The binder covers a stretch of target surface that runs from a helix and the strand after it, across neighbouring loops and strands, to the end of another helix. The target is a NUMOD4 motif-containing HNH endonuclease from Bacteroidales, possibly just one domain of it, and the binder is an 84-residue minibinder.

Target sequence: SFYLYLQYKTRLQRKYKIKTMKPAYNRSKIMRNADFLDGEIWSPVKGLEDLYMVSNMGRVYSLPRYKRVNVFNKANITRLENGRILKGRPDKNGYLQVDLWDHDSKVIKYKVHRLVASAFIMNPDNKPQVNHINGVKSDNRVDNLEWVTAKENIAHAIRTGLSVWSKIV

Starting binder: MRVYEIARTVPGSYSSTHPDFRSGDEKEFELEFEGLKIRARFRFREGKGSIAEALAEAVEEIKKKNPSIDPNELFRVLQVALML

A model of the two together, with the target as the first chain:
């Protein structure tokens, strides 16, 4: 699957003669090498654009922000809360989810695969579900995701032997 | 071959580990699509919207002046180019 993904990008690059003329950043000077993923780009999370980003590789980042801290009745101290990558946890069905705080300090659970698809994949037909093409629910790379109807999702699961429906029959 | 140049701002960042995801990162690439030579400069900066919406807008801009292109395939090609 990962091998086929690399071949796909190479075929498109060759077919359309894609040539990078200027890389987006100088990674040797700006980023810690341990956290770097080559080819990763980040898009804001809709509705929380100043608070969270999601990447084409299925990572979620909590952006740095200033927080008001109350210290012994001395309100108005403002502190920089550093940014960090959120690890997330699988739900009962194996889908990775994160807890994100909105501007009213309300916590909302988001499915990472839906954040990725919403940020990177057009959905002109407003299909309600996001499918993992290879069936691996932890693989939230954009190229492994597609918007689907429930009917399409069931058909894909039957064709690939992954669904509870196909196991019952 | 016609050369079509685009320069656009996209919300987001190319870097995964920079603590503040500063705006100003820029990606330049070129490609050949259905008889067009497309030269693209995308500048990443904070803002509303999504990468998908920004790419869709770029595709629609090109389609307005080149109505015969396949917009879904162009979207895919621009997306791959942005991520290379």
């Amino acid at each position: 699957s990962f091998y086929l993904y690399l071949q796909y990008k190479t075929r498109l690059q060759r077919k359309y003669k894609i040539k990078t003329m200027k890389p987006a950043y100088n990674r040797s000077k700006i980023m810690r090498n341990a956290d770097f993923l080559d080819g990763e780009i980040w898009s804001p999370v809709k509705g929380l654009e100043d608070l969270y980003m999601v990447s084409n590789m299925g990572r979620v980042y909590s952006l740095p922000r200033y927080k008001r801290v109350n210290v012994f009745n001395k309100a108005n101290i403002t502190r920089l809360e550093n940014g960090r990558i959120l690890k997330g946890r699988p739900d009962k069905n194996g889908y990775l989810q994160v807890d994100l705080w909105d501007h009213d300090s309300k916590v909302i659970k988001y499915k990472v695969h839906r954040l990725v698809a919403s940020a990177f994949i057009m959905n002109p037909d407003n299909k309600p579900q996001v499918n993992h093409i290879n069936g691996v629910k932890s693989d939230n790379r954009v190229d492994n995701l597609e918007w689907v109807t429930a009917k399409e999702n069931i058909a894909h699961a039957i064709r690939t032997g992954l669904s509870v429906w196909s196991k019952i029959v | 071959m016609r050369v079509y140049e685009i320069a656009r701002t996209v919300p987001g960042s190319y870097s995964s580990t920079h603590p503040d995801f500063r705006s100003g990162d820029e990606k330049e690439f070129e490609l050949e699509f259905e008889g067009l030579k497309i030269r693209a400069r995308f500048r990443f900066r904070e803002g509303k919207g999504s990468i998908a919406e920004a790419l869709a807008e770029a595709v629609e801009e090109i389609k307005k002046k080149n109505p015969s292109i396949d917009p879904n395939e162009l979207f895919r090609v621009l997306q791959v180019a942005l991520m290379l």

All structures and binding outcomes here are computed predictions, not measurements. Each mutant is compared with the parent sequence, the best design so far, and its substitutions carry forward only if it does better. Substitutions are always in the binder, and the residues they touch are the target's.

Q: Loop residue Ser13 bonds backbone to backbone with target Trp42, strand residues Asp25 and Glu32 respectively graze Ala24 and salt-bridge Lys17, and helical Glu73 hydrogen-bonds to Tyr16. Should I expect Ser13→Trp, Asp25→Leu, Glu32→Tyr and Glu73→Met to leave binding intact, or change it?

A: Change it, much for the worse, the prediction says. Trp13 adds packing on target Ile30, Trp42 and Met53, but the Lys17 salt bridge and Tyr16 side-chain hydrogen bond disappear. No single substitution can be blamed.

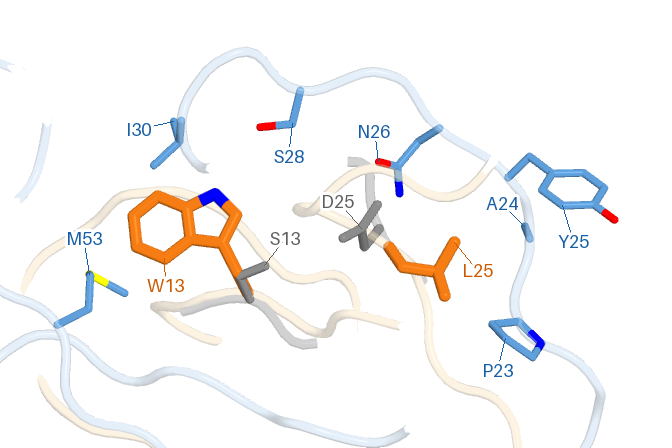
Ser13→Trp and Asp25→Leu near target Asn26, Ile30 and Met53, with old side chains gray, new ones orange and target residues blue. The close-ups each come from a single predicted structure, whose polar contacts are dashed; the discussion ignores those that don't recur across predictions.

Q: Tyr14, in a loop, packs against target Ala24, Tyr25 and Ile41. What is the predicted outcome of Tyr14→Asp?

A: A large reduction, with no reliable placement of the binder. A short, charged side chain probably cannot replace the ring on this largely nonpolar patch.

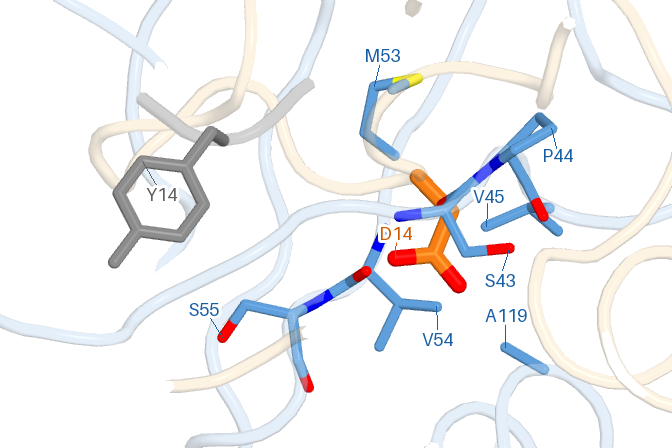
Tyr14→Asp, laid onto the parent's pose, with target Ser43, Pro44 and Met53.

Q: Loop residue Gly12 only brushes target Trp42, Ser43, Pro44 and Met53. Does Gly12→Ser improve predicted binding over the parent sequence?

A: No, it declines sharply, and the docking becomes uncertain. Such light contacts explain little, though the loop may need glycine's backbone freedom.

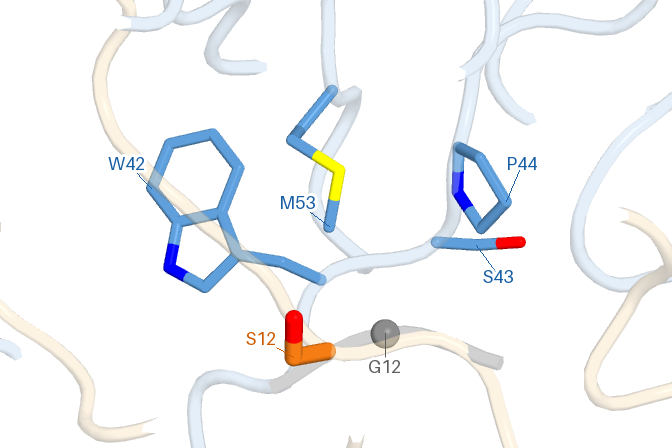
Gly12→Ser, overlaid on the parent's pose, beside target Trp42, Ser43 and Pro44.

Q: Helical Phe21 rests on target Trp42, Tyr61 and Leu63, loop Ser50 on Ala119, and helical Glu73 and Phe75 on Tyr16 and Met122 respectively. Should I expect Phe21→Ile, Ser50→Gly, Glu73→Thr and Phe75→Tyr to change binding?

A: Yes, it is predicted to be far worse, and no dependable complex emerges. Several separate patches change together, so the cause is unresolved.

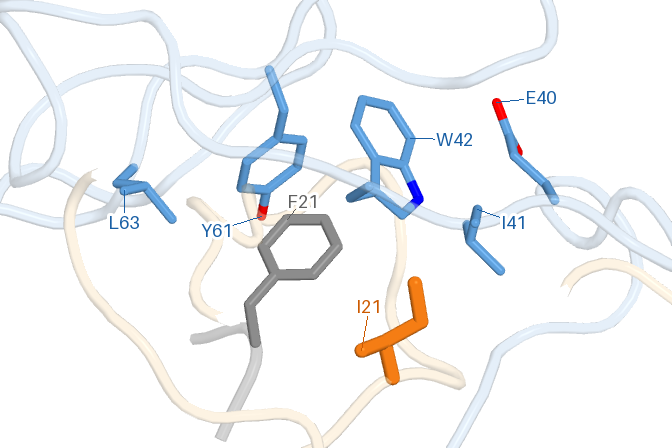
Phe21→Ile, placed on the parent's pose, near target Trp42, Tyr61 and Leu63.

Q: Tyr14 lies on its loop patch, His18 has no lasting contact, Asp25 barely reaches the target, and helical Ile51 packs on Ile41, Ser43 and Phe120. What is the computed outcome of Tyr14→Ala, His18→Trp, Asp25→Tyr and Ile51→Glu?

A: A steep reduction, leaving the binder's position in doubt. Removing the ring and putting charge against nonpolar residues are both plausible causes.

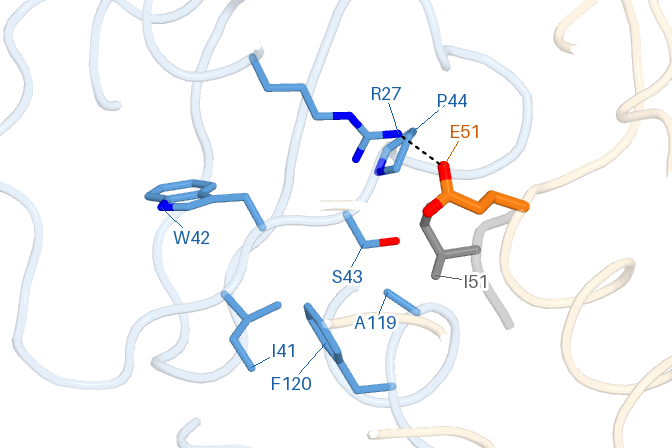
Ile51→Glu with target Ile41, Ser43 and Phe120.

Q: Strand residue Glu26 salt-bridges target Lys22 and Lys27 touches Ala24, while helical Glu53 salt-bridges Lys46 and Gln79 hydrogen-bonds to Phe120's backbone. Do Glu26→His, Lys27→Val, Glu53→Arg and Gln79→Met improve predicted binding?

A: No, it falls heavily, without a trustworthy pose. Losing the acids that face target lysines may contribute, especially as arginine would repel Lys46.

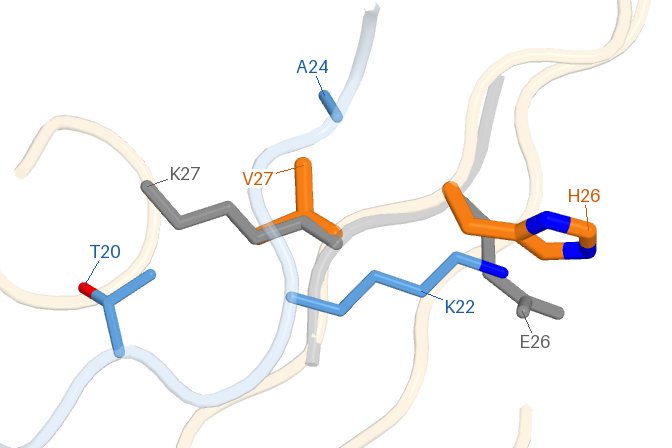
Lys27→Val and Glu26→His, superposed on the parent's pose, near target Thr20, Lys22 and Ala24.

Q: Glu26 pairs with target Lys22, strand Phe29 skims Lys19 to Met21, loop Gly49 grazes Pro44 and Glu49, and Phe75 covers Met122. Should I expect Glu26→Lys, Phe29→Tyr, Gly49→Ser and Phe75→Val to leave binding intact?

A: No, the model has it much worse and cannot settle on an arrangement. Charge reversal beside Lys22 is one suspect, and reduced packing on Met122 another.

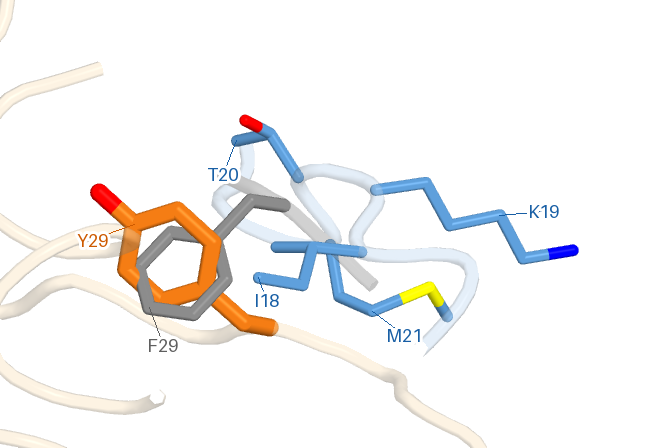
Phe29→Tyr beside target Lys19, Thr20 and Met21.

Q: Phe21 packs on target Trp42, Tyr61 and Leu63, Glu32 salt-bridges Lys17, strand Phe44 hardly touches Ile41, and Glu73 hydrogen-bonds to Tyr16. What is the predicted outcome of Phe21→Glu, Glu32→Asp, Phe44→Leu and Glu73→Met?

A: An improvement, and this becomes the parent sequence. Leu44 packs on Ile41, Met73 lies against Tyr16, and binder Ser15 gains contacts with Phe36 and Glu40. Asp32 keeps its backbone bond to Tyr16, but Glu21 has no steady partner and the salt bridges to Lys17 and Lys22 go. Better nonpolar fit may outweigh these losses, though no substitution earns individual credit.

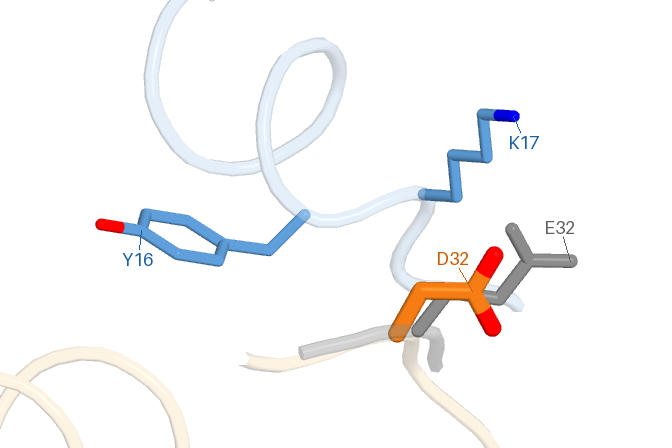
Glu32→Asp next to target Tyr16 and Lys17.

Q: Loop residue Ser15 touches target Phe36 and hydrogen-bonds to Trp42 and the Glu40 backbone. Does Ser15→Leu improve predicted binding over the parent sequence?

A: Yes, it improves, and Leu15 joins the parent sequence. Leucine trades those contacts for packing on Trp42 and Tyr61, the rings that binder Phe21 once covered. Shielding them with a nonpolar side chain probably explains the gain. Elsewhere, the Lys22 salt bridge returns and binder Arg76 loses a hydrogen bond to target Tyr8.

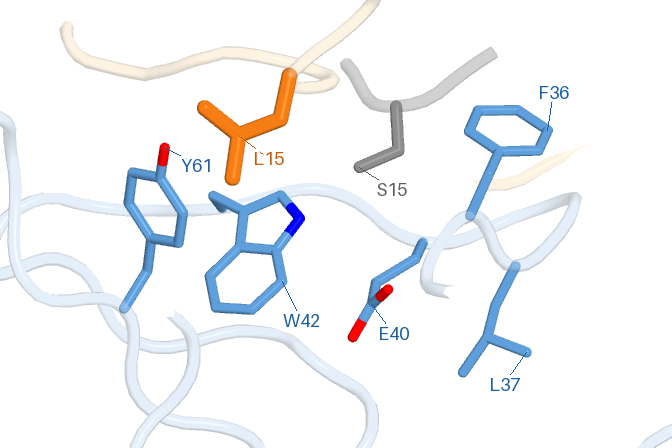
Ser15→Leu among target Phe36, Glu40, Trp42 and Tyr61.

Q: Helical Met73 lies against target Tyr16. Should I expect Met73→Phe to leave binding intact, or change it?

A: Change it, with a large predicted loss and no convincing complex. A rigid ring may not fit where flexible methionine does.

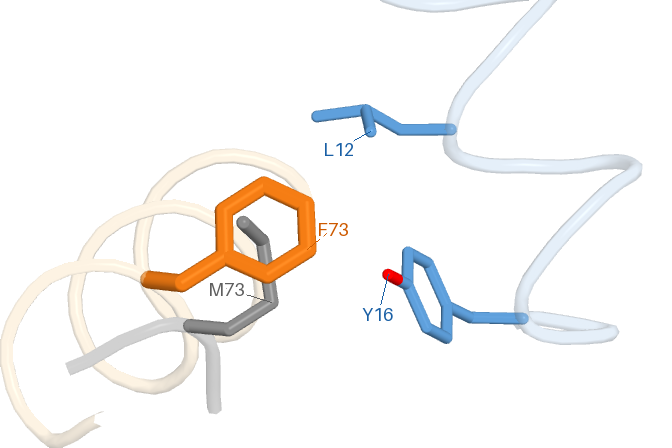
Met73→Phe near target Leu12 and Tyr16.

Q: Helical Ala52 bonds through its backbone to target Ala119 and nestles against Phe120, Ile121 and Met122. What is the modelled outcome of Ala52→Ile?

A: A severe reduction, with the binder's location unresolved. So close an approach probably leaves no room for a branched side chain.

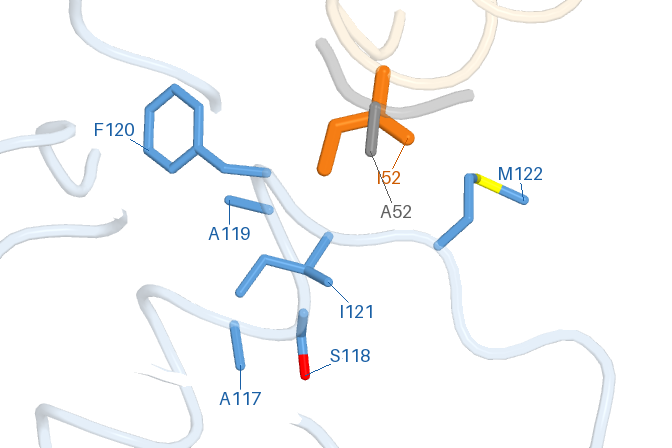
Ala52→Ile, laid onto the parent's pose, against target Ala119 to Met122.

Q: Glu26 salt-bridges target Lys22, Asp32 meets Tyr16 and Lys17, Gly49 lightly touches Pro44, and Ile51 packs on Ile41 and Phe120. Do Glu26→Asp, Asp32→Trp, Gly49→Val and Ile51→Lys improve predicted binding?

A: No, it drops greatly, and the pose is unreliable. Charge at position 51 is again a possible cause, but is not tested alone.

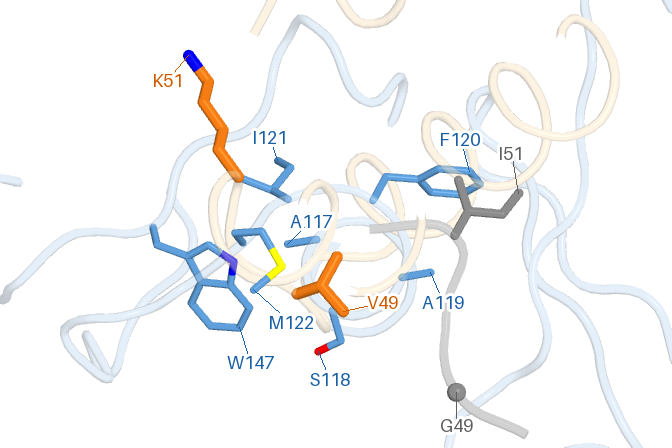
Ile51→Lys and Gly49→Val, overlaid on the parent's pose, near target Ala119, Phe120 and Ile121.

Q: Met1 makes no steady contact, Met73 touches target Tyr16, helical Leu82 touches Ile41, and terminal Leu84 touches Gln13 and Ile18. Should I expect Met1→Glu, Met73→Glu, Leu82→Ile and Leu84→Ala to change binding?

A: Yes, the prediction is far worse, with no clear docking. Glu73 is the starting residue, so trimmed or reshaped packing at the binder's tail may also matter.

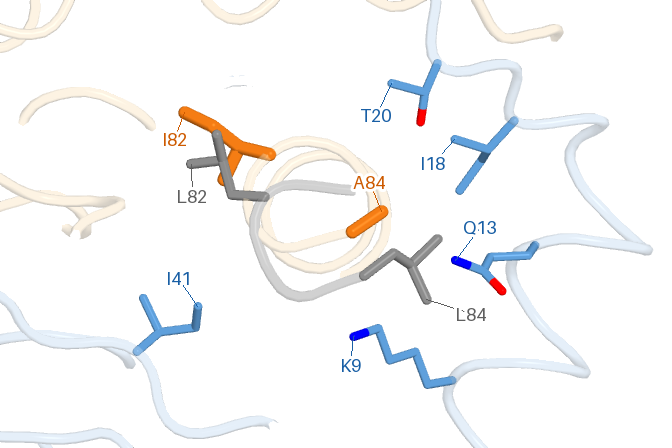
Leu84→Ala and Leu82→Ile with target Gln13, Ile18 and Ile41.

Q: Gly49 sits in a loop, scarcely reaching target Pro44, Lys46 and Glu49. What is the predicted outcome of Gly49→Ala?

A: A large reduction, and the complex is no longer confidently modelled. The contacts do not explain this. The loop may need a backbone shape that favors glycine, consistent with the poorer serine and valine mutants.

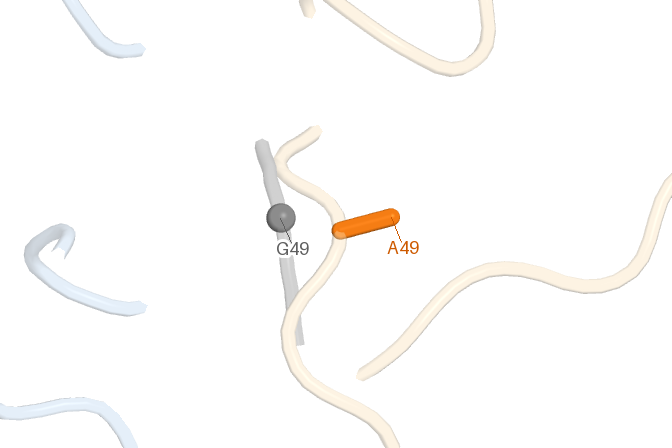
Gly49→Ala, with no target residue close enough to be drawn.

Q: Ile51 packs on target Ile41, Ser43 and Phe120, and its backbone hydrogen-bonds to Ser43. Does Ile51→Tyr improve predicted binding?

A: No, it declines steeply, with no secure pose. Together with the glutamate and lysine mutants, this suggests a site suited to a compact, nonpolar side chain.

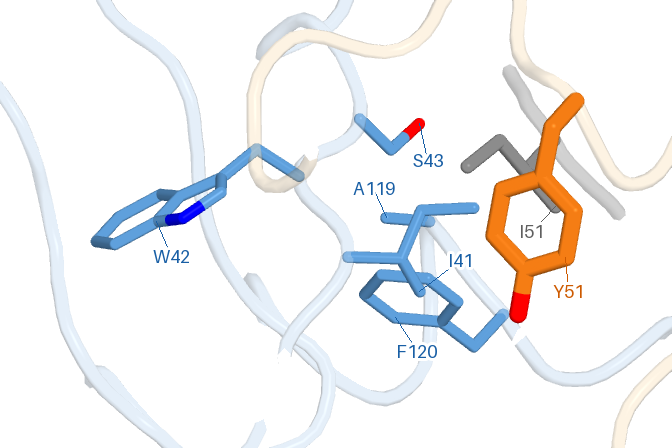
Ile51→Tyr, placed on the parent's pose, near target Ile41, Ser43 and Phe120.

Q: Strand residue Glu28 bonds to the backbone of target Met21 and Lys22, Phe29 skims Thr20, Leu82 packs on Ile41, and helical Met83 on Ile41, Asn56 and Phe120. Should I expect Glu28→Asp, Phe29→Ala, Leu82→Phe and Met83→Val to leave binding intact?

A: No, it is computed to be much worse, and the binder shifts. Asp28 loses the Lys22 bond, Phe82 barely reaches Ile41, and Val83 leaves Ile41 while keeping Phe120. New contacts from Ala29 to Thr20 and from Val83's backbone to Asn56 apparently do not compensate.

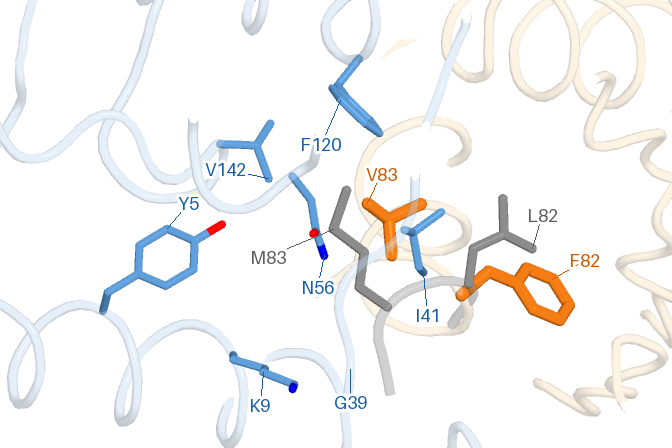
Met83→Val and Leu82→Phe near target Ile41, Asn56 and Phe120.

The best design carries Ser15→Leu, Phe21→Glu, Glu32→Asp, Phe44→Leu and Glu73→Met. It is predicted to bind far better than the start, with a confidently modelled interface.

Final binder: MRVYEIARTVPGSYLSTHPDERSGDEKEFELDFEGLKIRARFRLREGKGSIAEALAEAVEEIKKKNPSIDPNMLFRVLQVALML

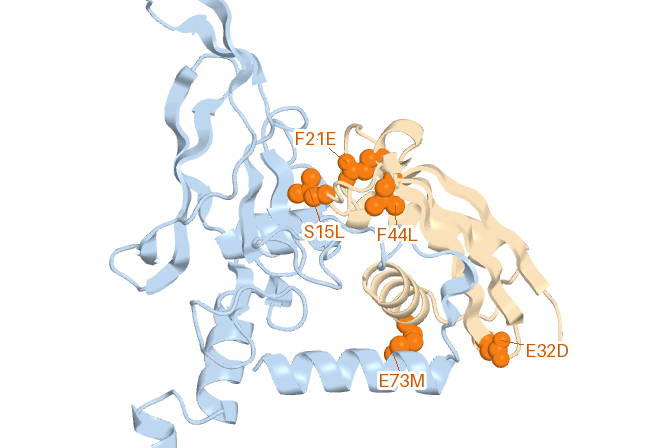
The final complex, with the target pale blue, the binder pale orange and side chains that differ from the start as orange spheres.

Against this target, the predictions favor a binder strand, positions 26 to 32, that pairs backbone to backbone with the target between Tyr16 and Ala24, supported by well-fitted nonpolar side chains. Single substitutions give the clearest support for an aromatic at binder position 14, leucine at 15 over target Trp42 and Tyr61, isoleucine at 51 against Ile41 and Phe120, small alanine at 52, and methionine rather than phenylalanine at 73 beside Tyr16.

Less directly, they favor keeping binder Leu44, Leu82 and Met83 around target Ile41, Leu84 on Ile18, and acids at 26 and 53 facing Lys22 and Lys46. They disfavor charge at binder positions 14 and 51, extra bulk at 51 and 52, and replacing loop residues Gly12 or Gly49, however little these touch the target.